# Mutating a helical minibinder against a Synechococcales dehydrogenase

The target, a dehydrogenase from Synechococcales: MNRASFLVLAAACSVSLWRPAVAMAPRPPLSDPITGPRSALTKDWIGRQQPGLGIPILILAGHADSQGIAGSGTSGEAVDLLGQAPMDPRMRDELFWNRLVAIRVVQMGRQQGLNIRYYQPPLLRIDNADDPRTNWSVGRRHVRRGGYALEVHFDAYGPDGYGSGLIPRLSPGPNRLDEGLAASFGPFPLRFRGGLGGPRRGISLLEVGKLEGDLERRLRDPRTRESTIDAIALRVVTSMRGSLVSGHDPLAPAPGELSSQRPAARRAPQDPRPSASPAGV

The starting binder, 89 residues in three helices: SREELYREMGELKFELMLVGDVIFELPGEEKRRRSREHEEFEEELREIAREALRASEEELERLRERVRRLYERFRERFRDLIERLRRRQ

This is the structural model for those sequences.
Amino acid sequence: MNRASFLVLAAACSVSLWRPAVAMAPRPPLSDPITGPRSALTKDWIGRQQPGLGIPILILAGHADSQGIAGSGTSGEAVDLLGQAPMDPRMRDELFWNRLVAIRVVQMGRQQGLNIRYYQPPLLRIDNADDPRTNWSVGRRHVRRGGYALEVHFDAYGPDGYGSGLIPRLSPGPNRLDEGLAASFGPFPLRFRGGLGGPRRGISLLEVGKLEGDLERRLRDPRTRESTIDAIALRVVTSMRGSLVSGHDPLAPAPGELSSQRPAARRAPQDPRPSASPAGV
Amino acid sequence: SREELYREMGELKFELMLVGDVIFELPGEEKRRRSREHEEFEEELREIAREALRASEEELERLRERVRRLYERFRERFRDLIERLRRRQ
């Protein structure tokens, strides 16, 4: 059934050449092994503010403090539909992967000169959302001090998921980091992000892709796990770094005036691997 | 069609996410109670997803009706939290 229906869906995508009612129709969806199909970023989706290279970036693993209560994340196709064991029985598989991706993003980001760190709440379940140790509290405080916060997620599978996309923060408004991530992962197709706890607190959310199919299989296979996580993290870091160093402004102050004479101390390393991080394995 | 089923399930899943964030803000015992209610809807949506894997065209229409009824029950059960979400918009 799914193969025949999938072929019809692919034909419907090619029929986009015949859709007169959507003369300004979006181009056919982009697709790749990380994101699966995704929407293209439209030219009206632009972050006007471009942060400086030294902006403090905070990376959070989605659902890290909500295990066992509403909003604990997906377990993915392997666990929920195919009966496989969770990667770690203390958490939904989404959190397991969110952590590994977040840690690798920080490791690679530091290697590429980003001022970037990882935060992990001390408990898998924190009952009070206003507790200062929640992702929401830590992320909000970080953004209020002028930083950028990104929470890493994977979406559900098949009929339950939309796939990859960046859900930009609400206030302060989106900036060029949000635009760069949306260009690489797509804009998330849903609106009304003011209802989500993260974006309302200034935390942008990245849905890497669905936990299904080839992506989930490569993640769960020890032989391909690390290279798969590396590919995801490289895309995130490349997107963020490219957003900070526009490079197309020939009138920008010369590096020797501001950056070459300033020690890298303001971008002094933050520990990209919190003491609870498993990524060093 | 399968595309329509998947779109309708995705819409419900997104509202479940929004309501889940509101539940996370609730105090103590109310949070735990509403989380169990929320998980019941999540579990039923997972059951529909399992059935959809091998559904015939006739079965897909029954699943779409089941999703619509689940969505109606969800909106009734969480009316107070959904109104709270709308005021945040």
């Amino acid at each position: 059934m799914n193969r025949a229906s999938f072929l019809v869906l692919a034909a419907a995508c090619s029929v986009s050449l015949w859709r007169p009612a959507v003369a300004m129709a979006p181009r056919p969806p982009l697709s790749d092994p990380i994101t699966g199909p995704r929407s293209a970023l439209t030219k009206d989706w632009i972050g006007r503010q471009q942060p400086g290279l030294g902006i403090p970036i905070l990376i959070l693993a989605g659902h890290a403090d909500s295990q066992g209560i509403a909003g604990s994340g997906t377990s993915g196709e392997a666990v929920d539909l195919l009966g496989q064991a969770p990667m770690d029985p203390r958490m939904r598989d989404e959190l397991f992967w969110n952590r590994l991706v977040a840690i690798r993003v920080v490791q690679m980001g530091r290697q590429q000169g980003l001022n970037i760190r990882y935060y992990q709440p001390p408990l898998l379940r924190i009952d009070n959302a206003d507790d200062p140790r929640t992702n929401w509290s830590v992320g909000r405080r970080h953004v209020r001090r002028g930083g950028y916060a990104l929470e890493v997620h994977f979406d559900a599978y098949g009929p339950d998921g939309y796939g990859s996309g960046l859900i930009p923060r609400l206030s302060p408004g989106p900036n060029r980091l949000d635009e760069g991530l949306a260009a690489s992962f797509g804009p998330f197709p849903l609106r009304f992000r003011g209802g989500l706890g993260g974006p309302r607190r200034g935390i942008s959310l990245l849905e890497v892709g669905k936990l299904e199919g080839d992506l989930e299989r490569r993640l769960r296979d020890p032989r391909t796990r690390e290279s798969t996580i590396d590919a995801i993290a490289l895309r995130v870091v490349t997107s963020m770094r490219g957003s900070l160093v526009s490079g197309h402004d020939p009138l920008a102050p010369a590096p020797g005036e501001l950056s070459s004479q300033r020690p890298a101390a303001r971008r002094a390393p933050q520990d990209p691997r919190p003491s609870a991080s498993p990524a060093g394995v | 069609s399968r595309e329509e089923l998947y779109r309708e399930m995705g819409e419900l899943k997104f509202e479940l996410m929004l309501v889940g964030d509101v539940i996370f803000e609730l105090p103590g015992e109310e949070k735990r109670r509403r989380s169990r209610e929320h998980e019941e809807f999540e579990e039923e949506l997972r059951e529909i997803a399992r059935e959809a894997l091998r559904a015939s065209e006739e079965e897909l229409e029954r699943l779409r009706e089941r999703v619509r009824r689940l969505y109606e029950r969800f909106r009734e059960r969480f009316r107070d939290l959904i109104e709270r979400l709308r005021r945040r918009q």

The site was a broad surface made mostly of target loops. On the binder's first helix, Phe24 lay against the target's Ser66, Ile69, Ala129 and Trp136, while Glu25 paired with the target's Arg200 and Arg201. The second helix ran past the target's Ala70, Arg92, Asp80 and Leu81, and the end of the third reached its Phe192 and Gly195.

Every structure here is a computed model, and every gain, loss or tie is an estimate, not a measurement. Each design was made from the best one so far, called the template, and compared with it.

## p.Phe24Val, p.Arg50Trp and p.Leu85Met

The design combining p.Phe24Val, p.Arg50Trp and p.Leu85Met scored far below the template and could not be placed reliably on the target.

Valine is much smaller than Phe24 and would probably leave a gap beside the target's Ile69 and Trp136. On the second helix, Arg50 had hydrogen-bonded to the backbone of the target's Asp80, a bond that tryptophan might struggle to reproduce. On the third, Leu85 had rested on the target's Gly195. Any of these changes could have contributed.

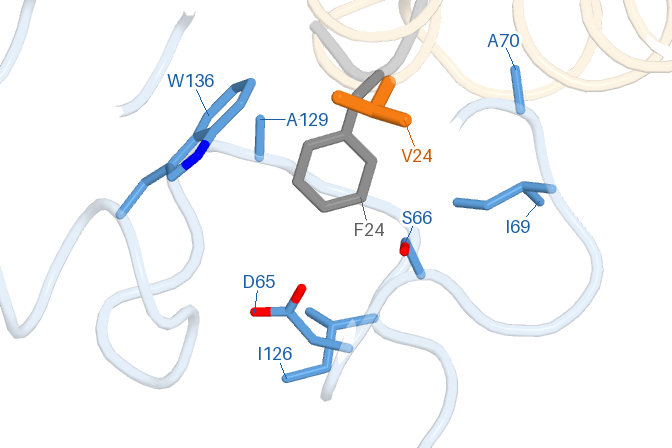
Binder p.Phe24Val overlaid on the template's pose near target Ile69 and Trp136, with the old side chain gray, the new one orange and target residues blue. Dashes in these pictures mark polar contacts in a single prediction; the text goes by what most predictions agree on, which may be fewer bonds.

## p.Glu25Asp, p.Leu26Trp and p.Ala55Leu

With p.Glu25Asp, p.Leu26Trp and p.Ala55Leu, the binder was predicted to bind much worse, and no dependable pose emerged.

Glu25 had lain against the target's Trp136 while forming salt bridges to Arg200 and Arg201. Aspartate keeps the charge but is a carbon shorter, so it may have fallen short. The other mutations added bulk to binder loops, where Leu26 had only grazed the target's Asp127 and Ala55 had no lasting contact. Their effects could not be separated.

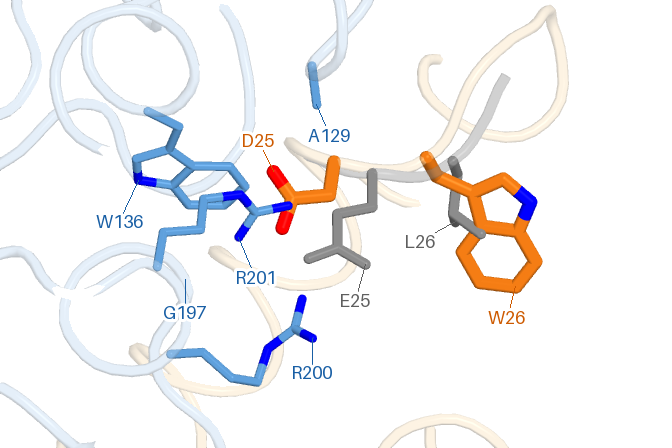
Binder p.Glu25Asp and p.Leu26Trp overlaid on the template's pose, with target Trp136, Arg200 and Arg201.

## p.Phe24Trp and p.Phe78Leu

Together, p.Phe24Trp and p.Phe78Leu scored above the template.

Trp24 kept the phenylalanine's contacts and also reached the target's Asp65 and Ile126. The pose shifted, and the binder's Glu42 gained a salt bridge to the target's Arg92. Position 78, on the third helix, had no consistent target contact before or after. A larger ring filling the site more completely is a plausible explanation, though neither mutation was tested alone. This design became the template.

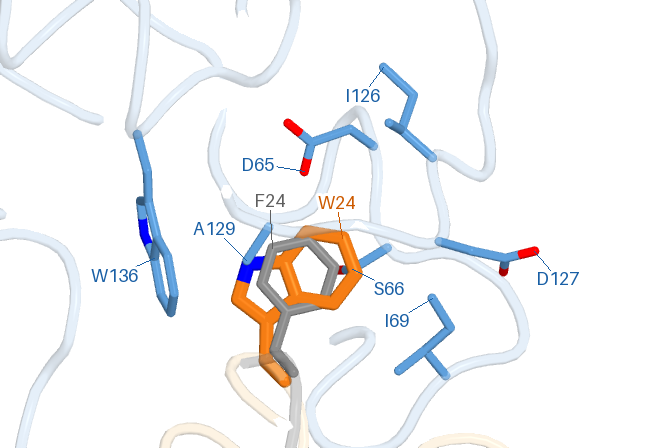
Binder p.Phe24Trp among target Asp65, Ser66, Ile69, Ile126, Ala129 and Trp136.

## p.Gly10Ala

On its own, p.Gly10Ala scored about level with the template.

Gly10, early in the first helix, had just brushed the target's Asp160. Alanine packed against the target's Gly161 and Tyr162 and made a backbone hydrogen bond with Pro159. As the pose moved, however, the binder's Trp24, Lys31 and Ser35 lost packing against the target's Ile126, Asp127 and Ile69, respectively. Gains at one end may have offset losses at the other, and the template was kept.

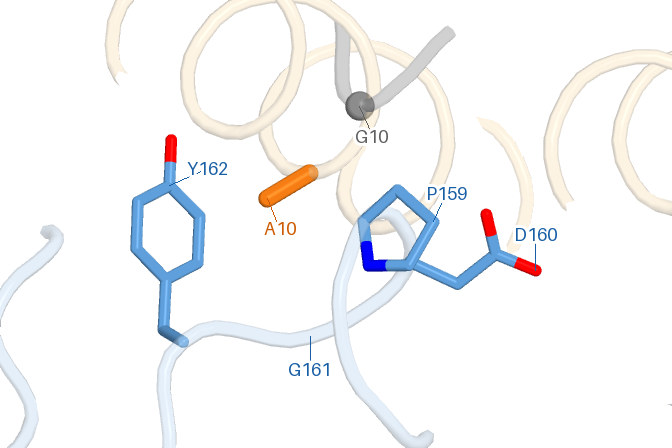
Binder p.Gly10Ala beside target Pro159, Asp160, Gly161 and Tyr162.

## p.Phe14Met

Predicted binding was essentially unchanged by p.Phe14Met.

Phe14, on the first helix, had packed against the target's Phe192, whereas methionine found no stable partner. The binder's Leu85 picked up Phe192 instead, and its Lys13 hydrogen-bonded to the backbone of the target's Ala156. The aromatic pairing thus seemed dispensable in this template, which stayed in place.

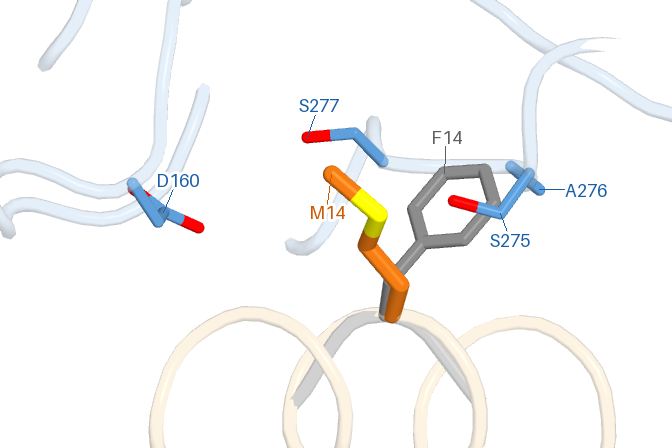
Binder p.Phe14Met, with the old binder overlaid on the new pose, and target Asp160, Ser275, Ala276 and Ser277.

## p.Glu25Asp and p.Leu85Glu

The pair p.Glu25Asp and p.Leu85Glu scored far below the template, leaving the binder without a credible pose.

Aspartate again shortened the side chain that linked the target's Trp136, Arg200 and Arg201. Leu85 had only skimmed the target's Gly195, and glutamate introduced a charge there. The repeat cast suspicion on Asp25 without proving it responsible, especially as position 85 had also been changed in an earlier design that lost its pose.

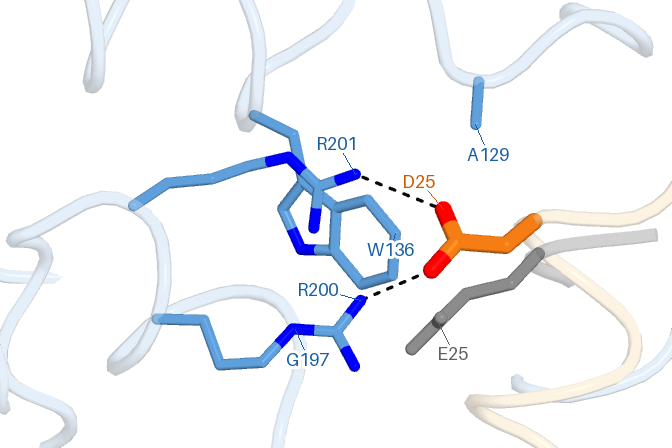
Binder p.Glu25Asp near target Trp136, Arg200 and Arg201.

## p.Phe14Met, p.Leu16Arg and p.Gly20Ala

Combining p.Phe14Met, p.Leu16Arg and p.Gly20Ala, all on the first helix, left the design roughly tied with the template.

This time Met14 packed against the target's Tyr162, Leu190 and Phe192. Arg16 formed a salt bridge to the target's Asp160, where leucine had made no regular contact, and Ala20 settled onto the target's Ala70, which glycine had barely reached. Meanwhile, the binder's Trp24 lost packing with the target's Ser66 and Ile126, though it gained a hydrogen bond to the latter's backbone. The new contacts brought no net benefit, and the mutations were not kept.

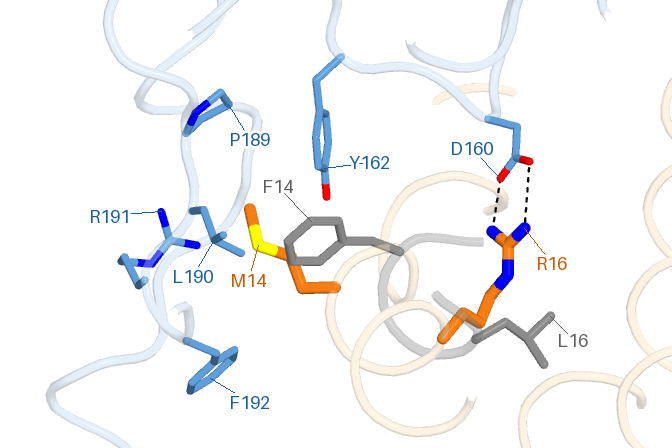
Binder p.Phe14Met and p.Leu16Arg, with the old binder overlaid on the new pose, near target Asp160, Tyr162, Leu190 and Phe192.

## p.Tyr6Asp, p.Met9Arg and p.Leu16Arg

The design carrying p.Tyr6Asp, p.Met9Arg and p.Leu16Arg was predicted to bind better than the template.

Tyr6 had packed on the target's Pro159, while Asp6 only grazed Tyr162. Positions 9 and 16 both gained partners: Arg9 hydrogen-bonded to the backbone of the target's Pro159 and Gly161, and Arg16 paired with Asp160. In the shifted pose, the binder's Lys13 also formed a salt bridge to the target's Asp155, although some packing by the binder's Trp24, Lys31 and Ser35 was lost.

An acidic loop with exposed backbone carbonyls should suit long, positive side chains, which may explain the gain. Arg16 had already appeared in a tie, however, and no single mutation could be credited. All three passed into the new template.

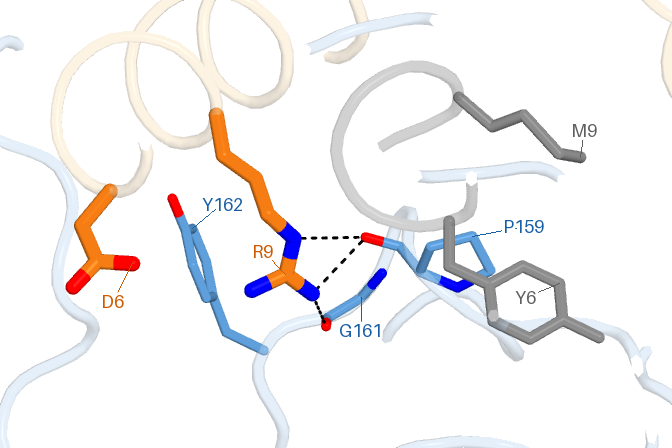
Binder p.Met9Arg and p.Tyr6Asp, with the old binder overlaid on the new pose, beside target Pro159, Gly161 and Tyr162.

## p.Leu18Val and p.Arg64Tyr

Adding p.Leu18Val and p.Arg64Tyr sent the design far below the template.

Val18, on the first helix, still touched the target's Gly195 and Leu196, as leucine had. On the third helix, Arg64 had packed against Ala12 and Val15 near the target's N-terminus, whereas tyrosine hardly reached the target's Ala10. The pose moved, breaking the bond from binder Arg9 to target Gly161 and the salt bridge from binder Glu42 to target Arg92. Valine's weaker preference for helices might also have mattered, but the cause remained unresolved.

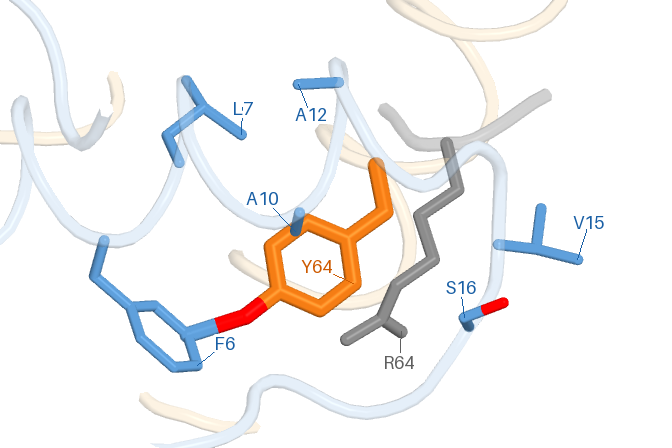
Binder p.Arg64Tyr near the target's Ala10, Ala12 and Val15.

## p.Arg34Leu

The single mutation p.Arg34Leu scored above the template.

Neither arginine nor leucine made a persistent target contact from this spot on the second helix. The pose nevertheless shifted. The binder's Asp6 and Arg9 packed against the target's Pro159, and Arg9 traded its bond to Gly161 for a salt bridge with Asp160. The binder's Lys13 let go of the target's Asp155 and Phe188. The gain belonged to this mutation, but its own contacts did not explain it, so the effect was presumably indirect. Leu34 was carried forward.

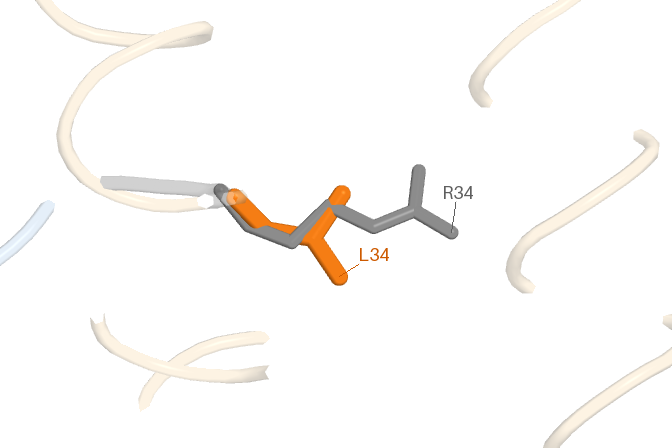
Binder p.Arg34Leu, with no target residue close enough to be drawn.

## p.Glu25Trp and p.Arg46Met

Much worse binding was predicted for p.Glu25Trp with p.Arg46Met, and the complex had no trustworthy arrangement.

Tryptophan put a bulky, neutral ring where Glu25 had paired with the target's Arg200 and Arg201. On the second helix, Arg46 had packed on the target's Asp80 while sitting near the like-charged Arg92, so methionine could have removed both an attraction and a repulsion. Losing the Glu25 salt bridges was a likely contributor, though not an isolated one.

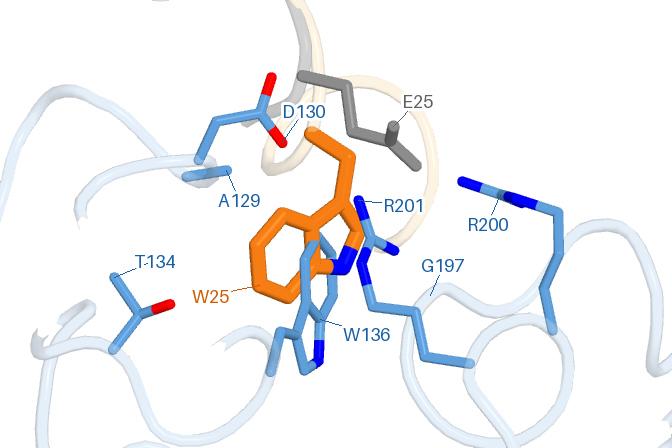
Binder p.Glu25Trp overlaid on the template's pose, near target Trp136, Arg200 and Arg201.

## p.Gly10Ala with Arg9 and Leu34 present

In this newer template, p.Gly10Ala again made no appreciable difference to predicted binding.

Alanine turned a glancing touch on the target's Pro159 into packing, while the binder's Met17 lost the target's Phe188. Across both templates, the extra methyl group seemed to be tolerated without being useful. Glycine stayed.

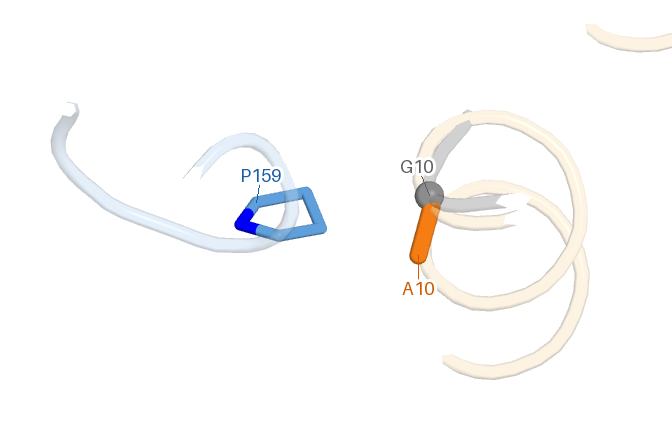
Binder p.Gly10Ala beside target Pro159, with the old binder overlaid on the new pose.

## p.Arg9Ala and p.Leu53Ile

The binder with p.Arg9Ala and p.Leu53Ile scored far below the template.

Arg9 had packed on the target's Pro159 and paired with Asp160, and alanine did neither. The pose changed, with the binder's Asp6 and Lys13 also losing contacts to those residues, although Lys13 regained the target's Asp155. On the second helix, Ile53 kept leucine's contact with the target's Leu81. The contacts therefore pointed toward the missing arginine, without ruling out a cost from isoleucine.

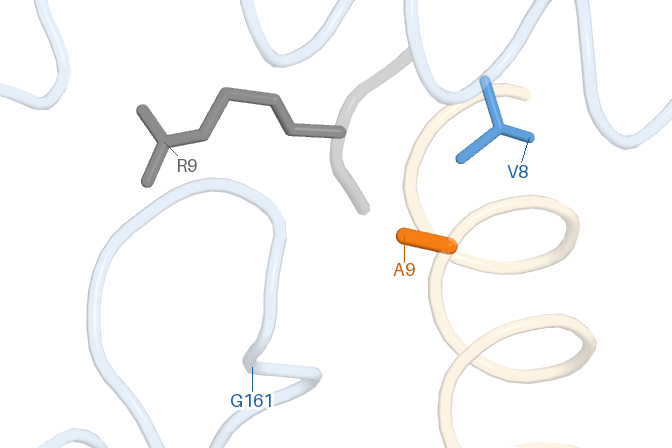
Binder p.Arg9Ala, with the old binder overlaid on the new pose, and target Val8 and Gly161.

## p.Glu25Lys

Made alone, p.Glu25Lys was predicted to bind worse than the template.

Lysine still packed against the target's Trp136, but the salt bridges gave way to a positive charge near Arg201. As the pose shifted, the binder's Phe14, Met17 and Asp21 lost packing on the target's Tyr162, Phe188 and Leu196, respectively. With the aspartate and tryptophan designs, this suggested that position 25 needs both negative charge and sufficient reach. Glutamate was retained.

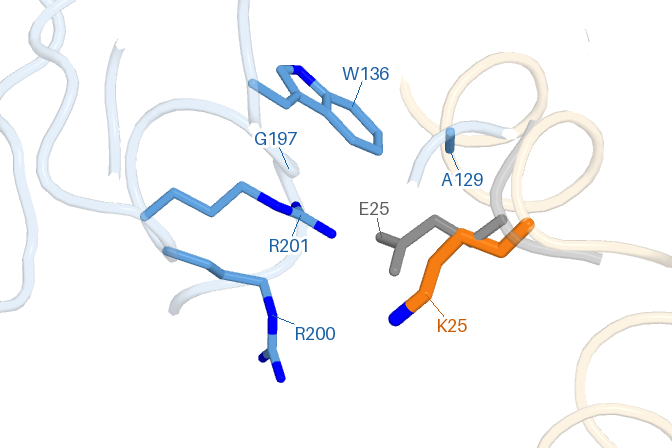
Binder p.Glu25Lys near target Trp136, Arg200 and Arg201.

## The final design

The best design overall was the one that introduced p.Arg34Leu: SREELDRERGELKFERMLVGDVIWELPGEEKRRLSREHEEFEEELREIAREALRASEEELERLRERVRRLYERFRERLRDLIERLRRRQ

It also carried p.Tyr6Asp, p.Met9Arg, p.Leu16Arg, p.Phe24Trp and p.Phe78Leu. It scored far above the starting binder, and its interface was predicted with confidence.

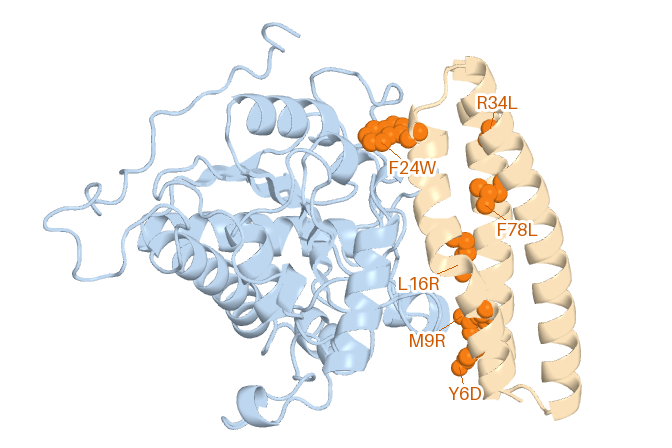
The whole final complex, with the target pale blue, the binder pale orange and side chains that differ from the start shown as orange spheres.

## What this target wants from a binder

The predictions favored a large aromatic at binder position 24, where tryptophan lay among the target's Ile69, Ala129 and Trp136 and hydrogen-bonded to the backbone of Ile126 and Asp127. Next to it, they favored glutamate at 25, facing the target's Arg200 and Arg201. Earlier on that helix, the best model had long, positive side chains at 9, 13 and 16 along the target's Pro159–Gly161 loop.

Between these anchors, the binder's hydrophobic Phe14, Met17 and Leu18 covered the target's Tyr162, Phe188, Phe192, Gly195 and Leu196. On the second helix, Glu39 paired with the target's Arg92, while Arg46, Arg50 and Leu53 met Asp80 and Leu81. Leucine was preferred to arginine at 34, away from the interface.

The clearest thing to avoid was a positive charge at binder position 25. Shortening or neutralizing that side chain, or shrinking those at 9, 18 or 24, also accompanied large predicted losses, though only alongside other mutations. Extra contacts at 10, 14 and 20 brought no predicted advantage, so a new contact is best judged together with whatever the rest of the interface gives up.